# Tuning a nanobody against acyl carrier protein

Our target was acyl carrier protein: MPNPEPPDSAPPLDPALVAIVVEVAGAPPGWARHVTPDARLDGDLLLDEVELAVLAERLRERFGPAVDLAGLRAGLGLAALEALTVADLQRLLPEEGAR

And here is the starting nanobody, numbered sequentially like the target: ELQLVESGGGLVQAGGSLTVSCAASGDLLMIFRMGWSRQAPGKERELVAEISNSGTKLYADTVKGRFTISRDNAKNTLYLQMNSLKPEDTAMYYCAALQRINREWIDHWGQGTQVTVSG

The predicted pose of the binder on its target:
């Protein structure tokens, strides 16, 4: 099995993003250790469609209306939806210098 | 219901090696992570190692470089390879799994397997 470590150019995860994911999951202590860039929202973090809808709203509230996870999801087929990762969420956020 | 059964514990001399196993059966869906914790007499249970469903492995500082966690998905079996064993590794070793059922997070524990390291 290949090592999932991302390329050197991948930005680190925004701590506010990770906190929102943990809150939406309602997860026990220590769960956040496994919120990594390559973790899939569906298959690895085990979030369902209701939780993903809540996540979309929380990201828009925290990072502004340009962060449109709901729109991204609506444009994807099933295979692409199942492949969404935490890194894909990070890509929706304003660039680091604009924070 | 998810069931976890440990095996492979025993008596080993300091400096030796031992592998413990955890067979998982029953409801195997939606397992987020599996891991090993241990409890020595008179002490609190402590995390030893864990592996997530994405394959990320984490280890307690006290065992890094000596212990290796792995999983055989075809056999639904979790392993802990323990090398360079010390008397302070003596403990009951428990397999644990964190499972998601109806948006609830459920911890499952096995009965444990005793590892005793004599000096």
């Amino acid at each position: 099995m290949p090592n999932p470590e991302p390329p050197d150019s991948a930005p680190p995860l925004d701590p506010a993003l990770v906190a929102i994911v943990v809150e939406v999951a309602g997860a026990p202590p220590g769960w956040a250790r496994h919120v990594t860039p390559d973790a899939r929202l569906d298959g690895d973090l085990l979030l369902d469609e209701v939780e993903l809808a809540v996540l979309a709203e929380r990201l828009r509230e925290r990072f502004g209306p340009a962060v449109d996870l709901a729109g991204l999801r609506a444009g994807l087929g099933l295979a692409a939806l199942e492949a969404l990762t935490v890194a894909d969420l990070q890509r929706l956020l304003p660039e680091e210098g604009a924070r | 219901e998810l069931q976890l059964v440990e095996s492979g514990g025993g008596l080993v001399q300091a400096g030796g090696s031992l592998t413990v196993s955890c067979a998982a059966s029953g409801d195997l869906l939606m397992i987020f992570r599996m891991g090993w914790s241990r409890q020595a007499p008179g002490k609190e249970r402590e995390l030893v190692a864990e592996i997530s469903n994405s394959g990320t492995k984490l280890y307690a500082d006290t065992v890094k470089g000596r212990f290796t966690i792995s999983r055989d998905n075809a056999k639904n079996t979790l392993y802990l390879q323990m090398n360079s064993l010390k008397p302070e590794d003596t403990a009951m070793y428990y397999c644990a799994a964190l499972q998601r059922i109806n948006r609830e997070w459920i911890d499952h524990w096995g009965q444990g397997t005793q590892v005793t390291v004599s000096g």

Every structure and binding outcome here was predicted by computation, and none was measured.

## CDR1 and CDR3 around the target's Leu46

Let's begin with p.Met30Asn, in the binder's CDR1, where methionine rested against Leu46 in a target loop. This mutant came out ahead in the prediction and became the best design so far. Asparagine only grazed Leu46, so the contacts didn't explain the gain, especially as the binder's Phe32 also stopped touching the target's Asp44.

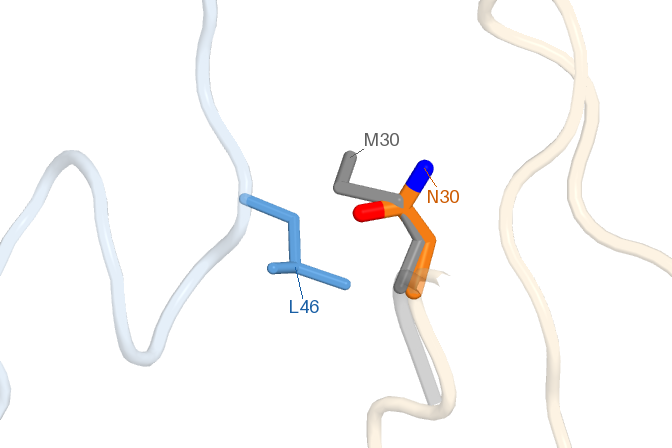
Here is p.Met30Asn, with the old side chain in gray, the new one in orange and the target's Leu46 in blue. These views use one predicted model apiece and draw its polar contacts as dashes; a bond that most other predictions lack is treated as absent in the text.

Next, p.Asn30Trp put the largest side chain at that glancing contact with Leu46. The mutant was predicted to bind far more weakly. No reliable pose emerged, perhaps because the rigid indole needed more room than the site offered.

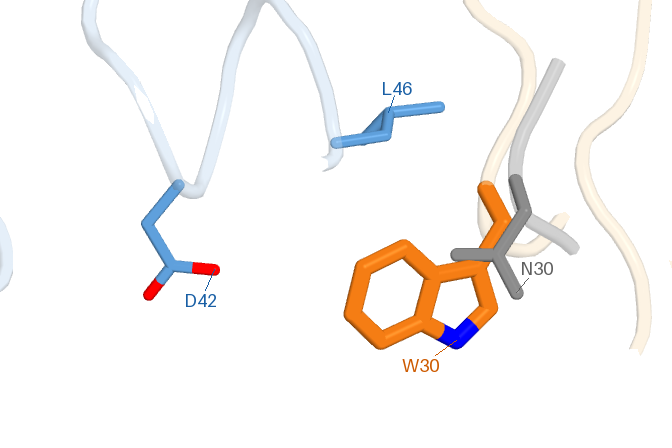
This is p.Asn30Trp beside the target's Asp42 and Leu46.

Then came a pair, p.Asn30Met and p.Arg100Lys. The first returned methionine to the spot beside Leu46. The second replaced a CDR3 arginine that hydrogen-bonded to the target's backbone at Ala25 and Leu46, leaned on Leu46 and formed a salt bridge with Glu51. Together they were predicted to strengthen binding, and both were carried forward. Met30 lay against Leu46 again, Phe32 regained Asp44, and lysine kept the arginine's contacts except the Ala25 bond. Notice that this mutant differed from the start only by Lys100, so lysine was favored over arginine alongside Met30. Its smaller charged tip may have fitted better.

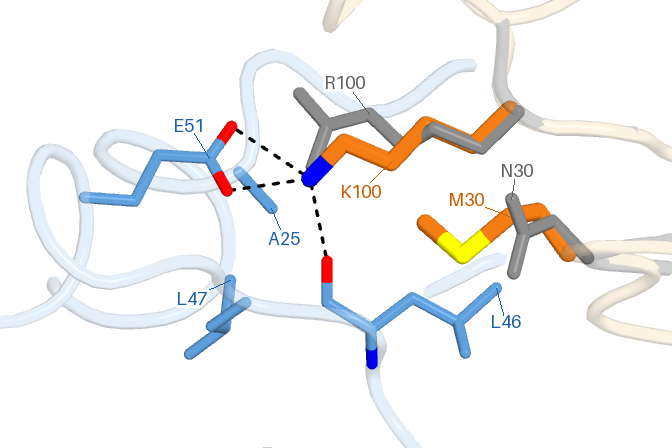
Here are p.Asn30Met and p.Arg100Lys with the target's Ala25, Leu46, Leu47 and Glu51.

## CDR2 and the target's Arg33 and His34

Over in CDR2, p.Leu58Ile changed a leucine that lay against Arg33 and His34 on a target helix. The mutation was predicted to be beneficial, and it joined the best design so far. Isoleucine touched the same residues, so we can only guess that branching closer to the backbone suited that surface.

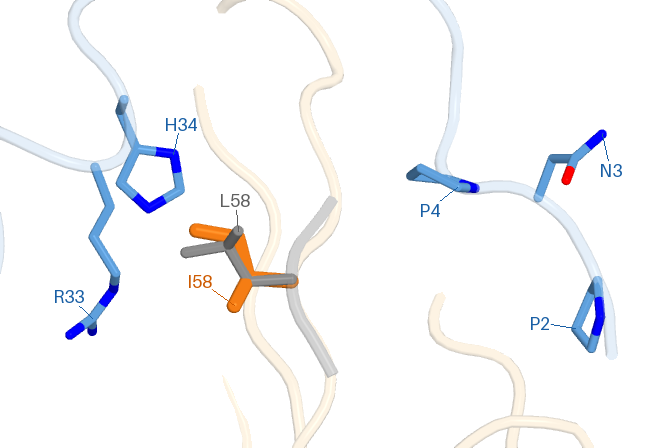
We see p.Leu58Ile with the target's Arg33, His34 and Pro2 through Pro4.

What about a polar side chain against those helix residues, with p.Ile58Gln? It came out far behind in the prediction. Glutamine found no lasting contact, and the binder's Glu50 and Ser52 lost their packing against His34, Ser52 its hydrogen bond too. The binder's Arg33 also sat near the target's Arg33, positive against positive. Hydrophobic packing at position 58 probably steadied this whole patch.

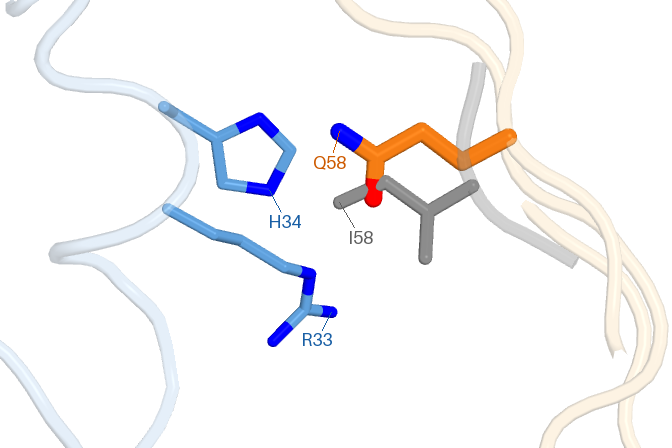
This view shows p.Ile58Gln by the target's Arg33 and His34.

Nearby, p.Glu50Leu replaced a glutamate that made a salt bridge with the target's Arg33 and both touched and hydrogen-bonded to His34. This was predicted to be strongly deleterious. The complex couldn't be modelled with confidence, plausibly because leucine offered neither a countercharge nor a hydrogen-bonding group.

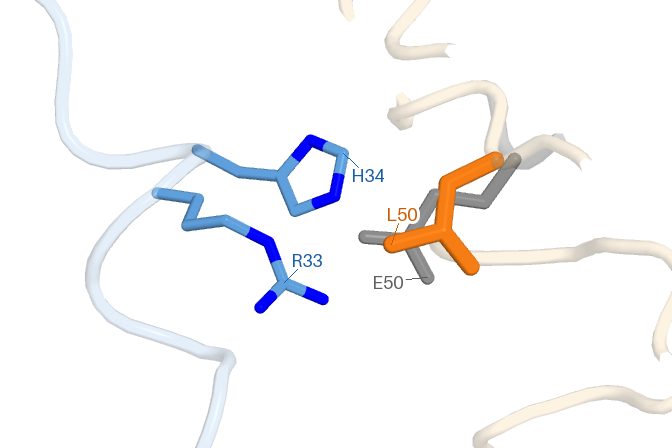
Here p.Glu50Leu is laid onto the earlier design's pose, with the target's Arg33 and His34.

Back at position 58, p.Ile58Thr kept the branched shape facing the target's Arg33 and His34, in a smaller, more polar form. The mutant was predicted to bind more weakly. Threonine held no stable contact, and Glu50 and Ser52 lost the same His34 interactions as with glutamine. Branching alone, it seemed, couldn't stand in for hydrophobic bulk.

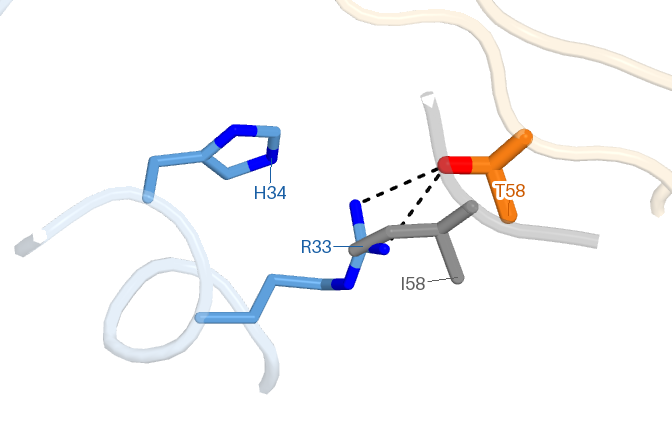
This is p.Ile58Thr next to the target's Arg33 and His34.

Now consider p.Ser52Phe, at a small CDR2 residue that nestled against the target's His34 and hydrogen-bonded to it. Binding was predicted to weaken sharply. There was no trustworthy pose to inspect, but phenylalanine lacks the hydroxyl, and its ring probably crowded the histidine.

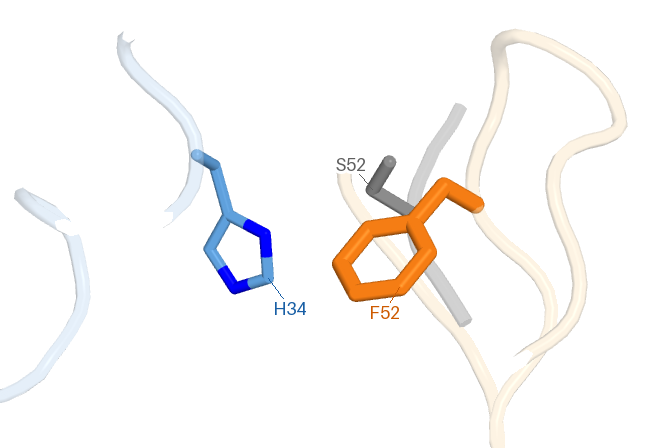
The mutation p.Ser52Phe appears with the target's His34.

A little further along, p.Thr56Ile changed a threonine that just brushed the target's His34 and Thr36. This one came out behind in the prediction. Isoleucine actually made fuller contact with both, but the two chains' Arg33 residues ended up close together. Their repulsion may have outweighed the added packing.

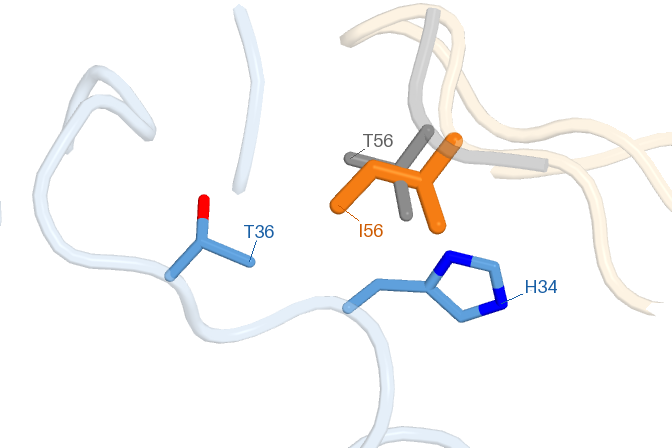
Here is p.Thr56Ile with the target's His34 and Thr36.

## Across the Leu46 and His34 patches

Returning to CDR1, p.Met30Phe put an aromatic ring where methionine met the target's Leu46. It was predicted to be neutral, so methionine stayed. Phenylalanine settled against the same leucine, suggesting that either side chain could supply this hydrophobic contact.

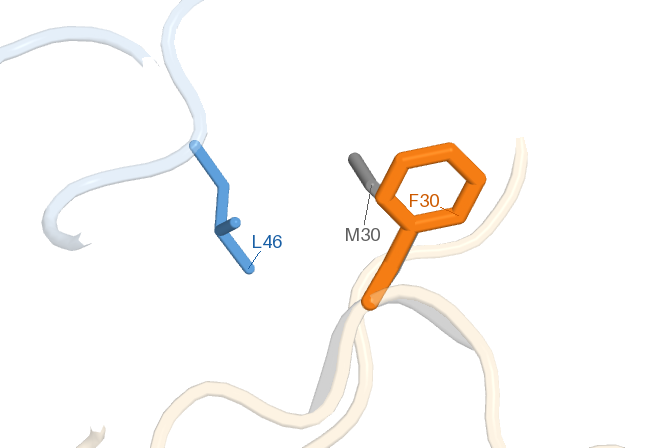
We see p.Met30Phe beside the target's Leu46.

The next mutant combined p.Met30Ile, at that Leu46 contact, with p.Glu50Leu, at the partner of the target's Arg33 and His34. The pair came out far behind in the prediction, with no dependable pose. Since p.Glu50Leu had done as much alone, this told us little about isoleucine at position 30.

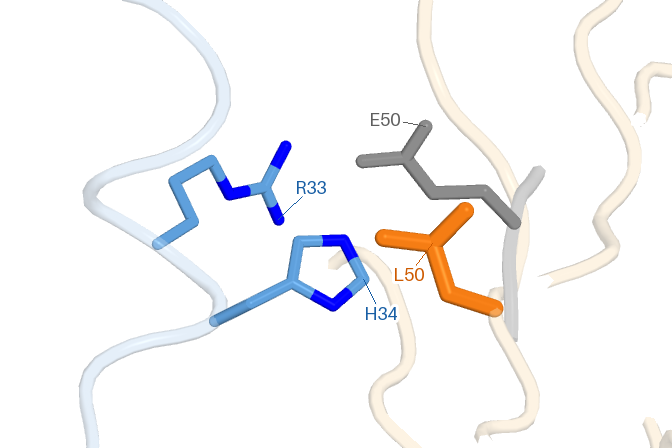
This view shows p.Glu50Leu from the pair, with the target's Arg33 and His34.

In CDR3, p.Lys100Ser shortened the residue that lay along the target's Leu46, hydrogen-bonded to its backbone and paired with Glu51. Much weaker binding was predicted. The nanobody couldn't be placed convincingly, likely because serine had neither the reach nor the charge for those jobs.

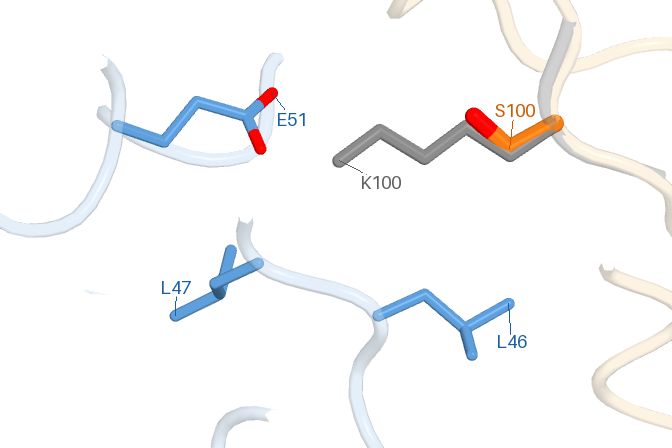
Here p.Lys100Ser is overlaid on the earlier design's pose, with the target's Leu46, Leu47 and Glu51.

With p.Ser52Thr, the serine that touched and hydrogen-bonded to the target's His34 gained a methyl group. The mutation was predicted to be strongly deleterious. Threonine still touched His34, but the hydrogen bond was gone and the two Arg33 residues were close. Presumably the methyl turned the hydroxyl away in a space too snug for larger residues.

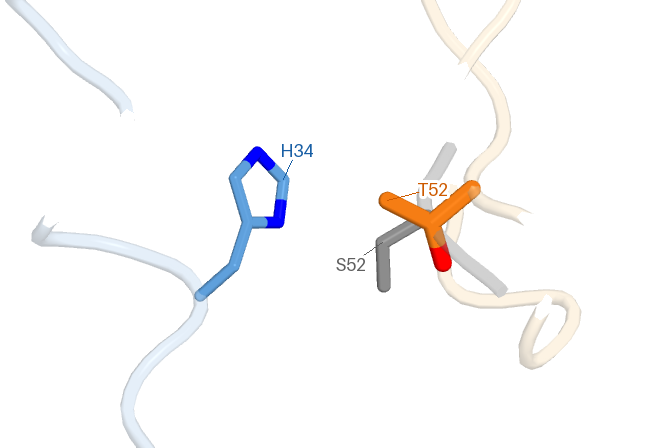
This is p.Ser52Thr with the target's His34.

Then p.Lys100Val offered a hydrophobic side chain in place of the lysine that engaged the target's Leu46 and Glu51. It was predicted to weaken binding greatly, and no clear pose emerged. Taken with serine, that suggested the position needed length and positive charge, though these mutants couldn't separate the two.

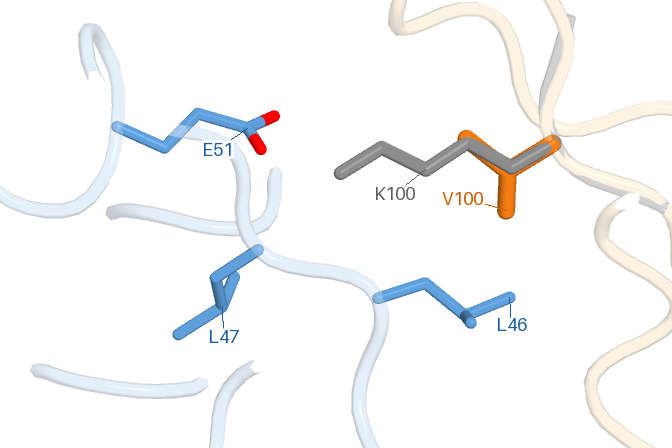
We see p.Lys100Val placed on the earlier design's pose, with the target's Leu46, Leu47 and Glu51.

## Phe32 and its neighbors on the binder

The mutation p.Phe32Leu replaced a CDR1 ring that sat against the target's Trp31, His34, Asp44 and Leu45. In the prediction, it came out far behind. No binding arrangement was found with confidence. Leucine is hydrophobic too, but it probably couldn't cover that surface as a broad, flat ring did.

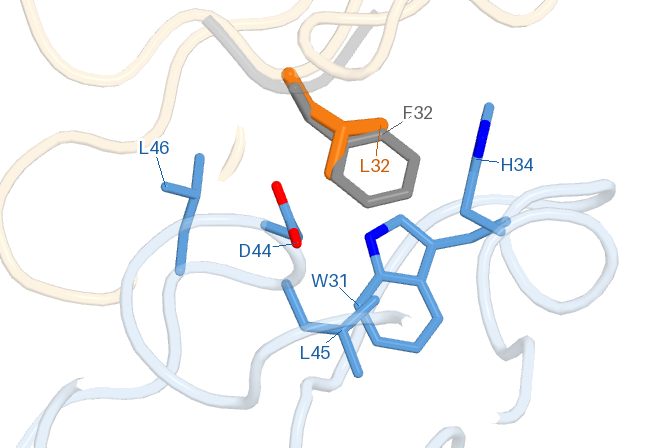
Here is p.Phe32Leu among the target's Trp31, His34, Asp44, Leu45 and Leu46.

And p.Phe32Val, facing those same target residues? This mutant was predicted to bind far more weakly. Valine touched Leu46 instead of the ring's partners. Although the binder's Arg33 gained a hydrogen bond to the target's His34, Ser52 lost its hold on that histidine and Ser54 left the target's Asp44. The ring apparently helped seat CDR2 as well.

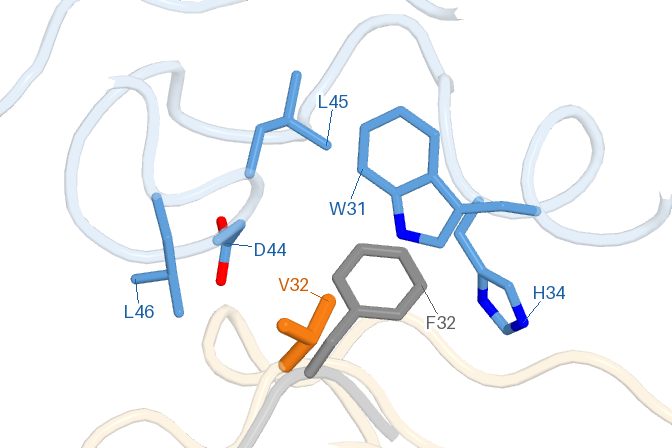
This view shows p.Phe32Val with the target's Trp31, His34, Asp44, Leu45 and Leu46.

Another pair, p.Arg33Lys in CDR1 and p.Ile51Asn in CDR2, changed binder residues that each only skimmed the target's His34. The combination was predicted to be deleterious. Lysine remained at the fringe of His34 and asparagine made no consistent contact. Meanwhile Glu50 lost its packing against His34, and Ser52 lost both packing and hydrogen bond. Either mutation might have shifted those neighbors, and we can't say which.

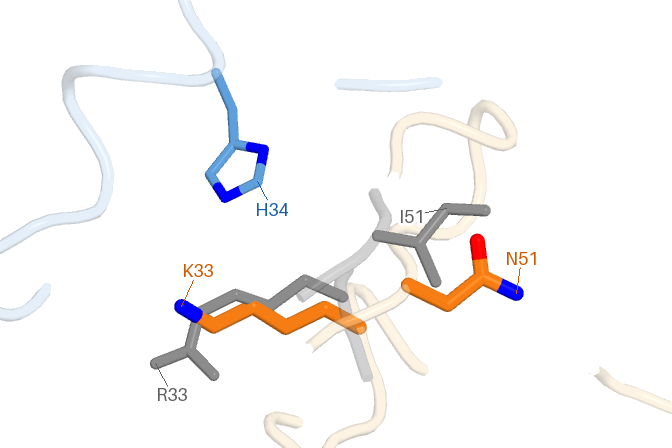
Here are p.Arg33Lys and p.Ile51Asn with the target's His34.

## The whole interface

So the best design overall carried p.Leu58Ile and p.Arg100Lys, with methionine back at position 30. It came out far ahead of the start in the prediction, and its interface was modelled with moderate confidence.

Here is its sequence: ELQLVESGGGLVQAGGSLTVSCAASGDLLMIFRMGWSRQAPGKERELVAEISNSGTKIYADTVKGRFTISRDNAKNTLYLQMNSLKPEDTAMYYCAALQKINREWIDHWGQGTQVTVSG

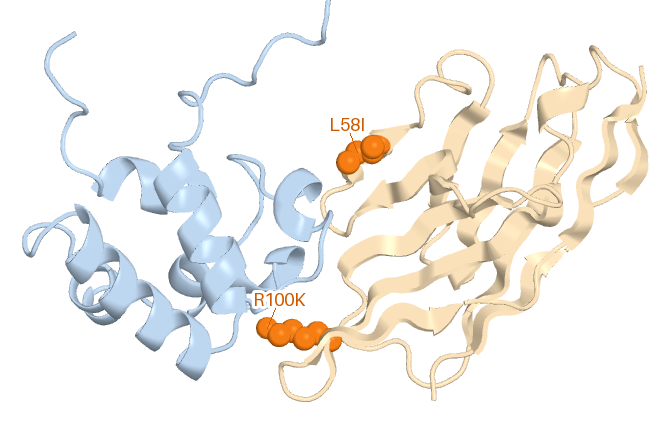
The whole complex shows the target in pale blue, the binder in pale orange and the side chains from p.Leu58Ile and p.Arg100Lys as orange spheres.

What, then, did this target want? Around its Arg33 and His34, the predictions favored a binder with acidic Glu50, small hydrogen-bonding Ser52 and hydrophobic Ile58. They favored an aromatic Phe32 spanning the target's Trp31, His34, Asp44 and Leu45, and a long, positive residue at 100, preferably lysine, reaching the Leu46 backbone and Glu51. Binder position 30 was more forgiving, accepting methionine, phenylalanine or, alongside Arg100, asparagine.

Other contacts were never varied. The binder's Asn53 and Ser54 met the target's Asp44, Leu98 and Trp105 covered its Pro28, and Arg103 paired with its Asp48.

The predictions argued against tryptophan at binder position 30, smaller aliphatic residues at 32, leucine at 50, extra bulk at 52, isoleucine at 56, polar residues at 58 and short, uncharged ones at 100. Above all, they favored keeping the network around the target's His34 intact.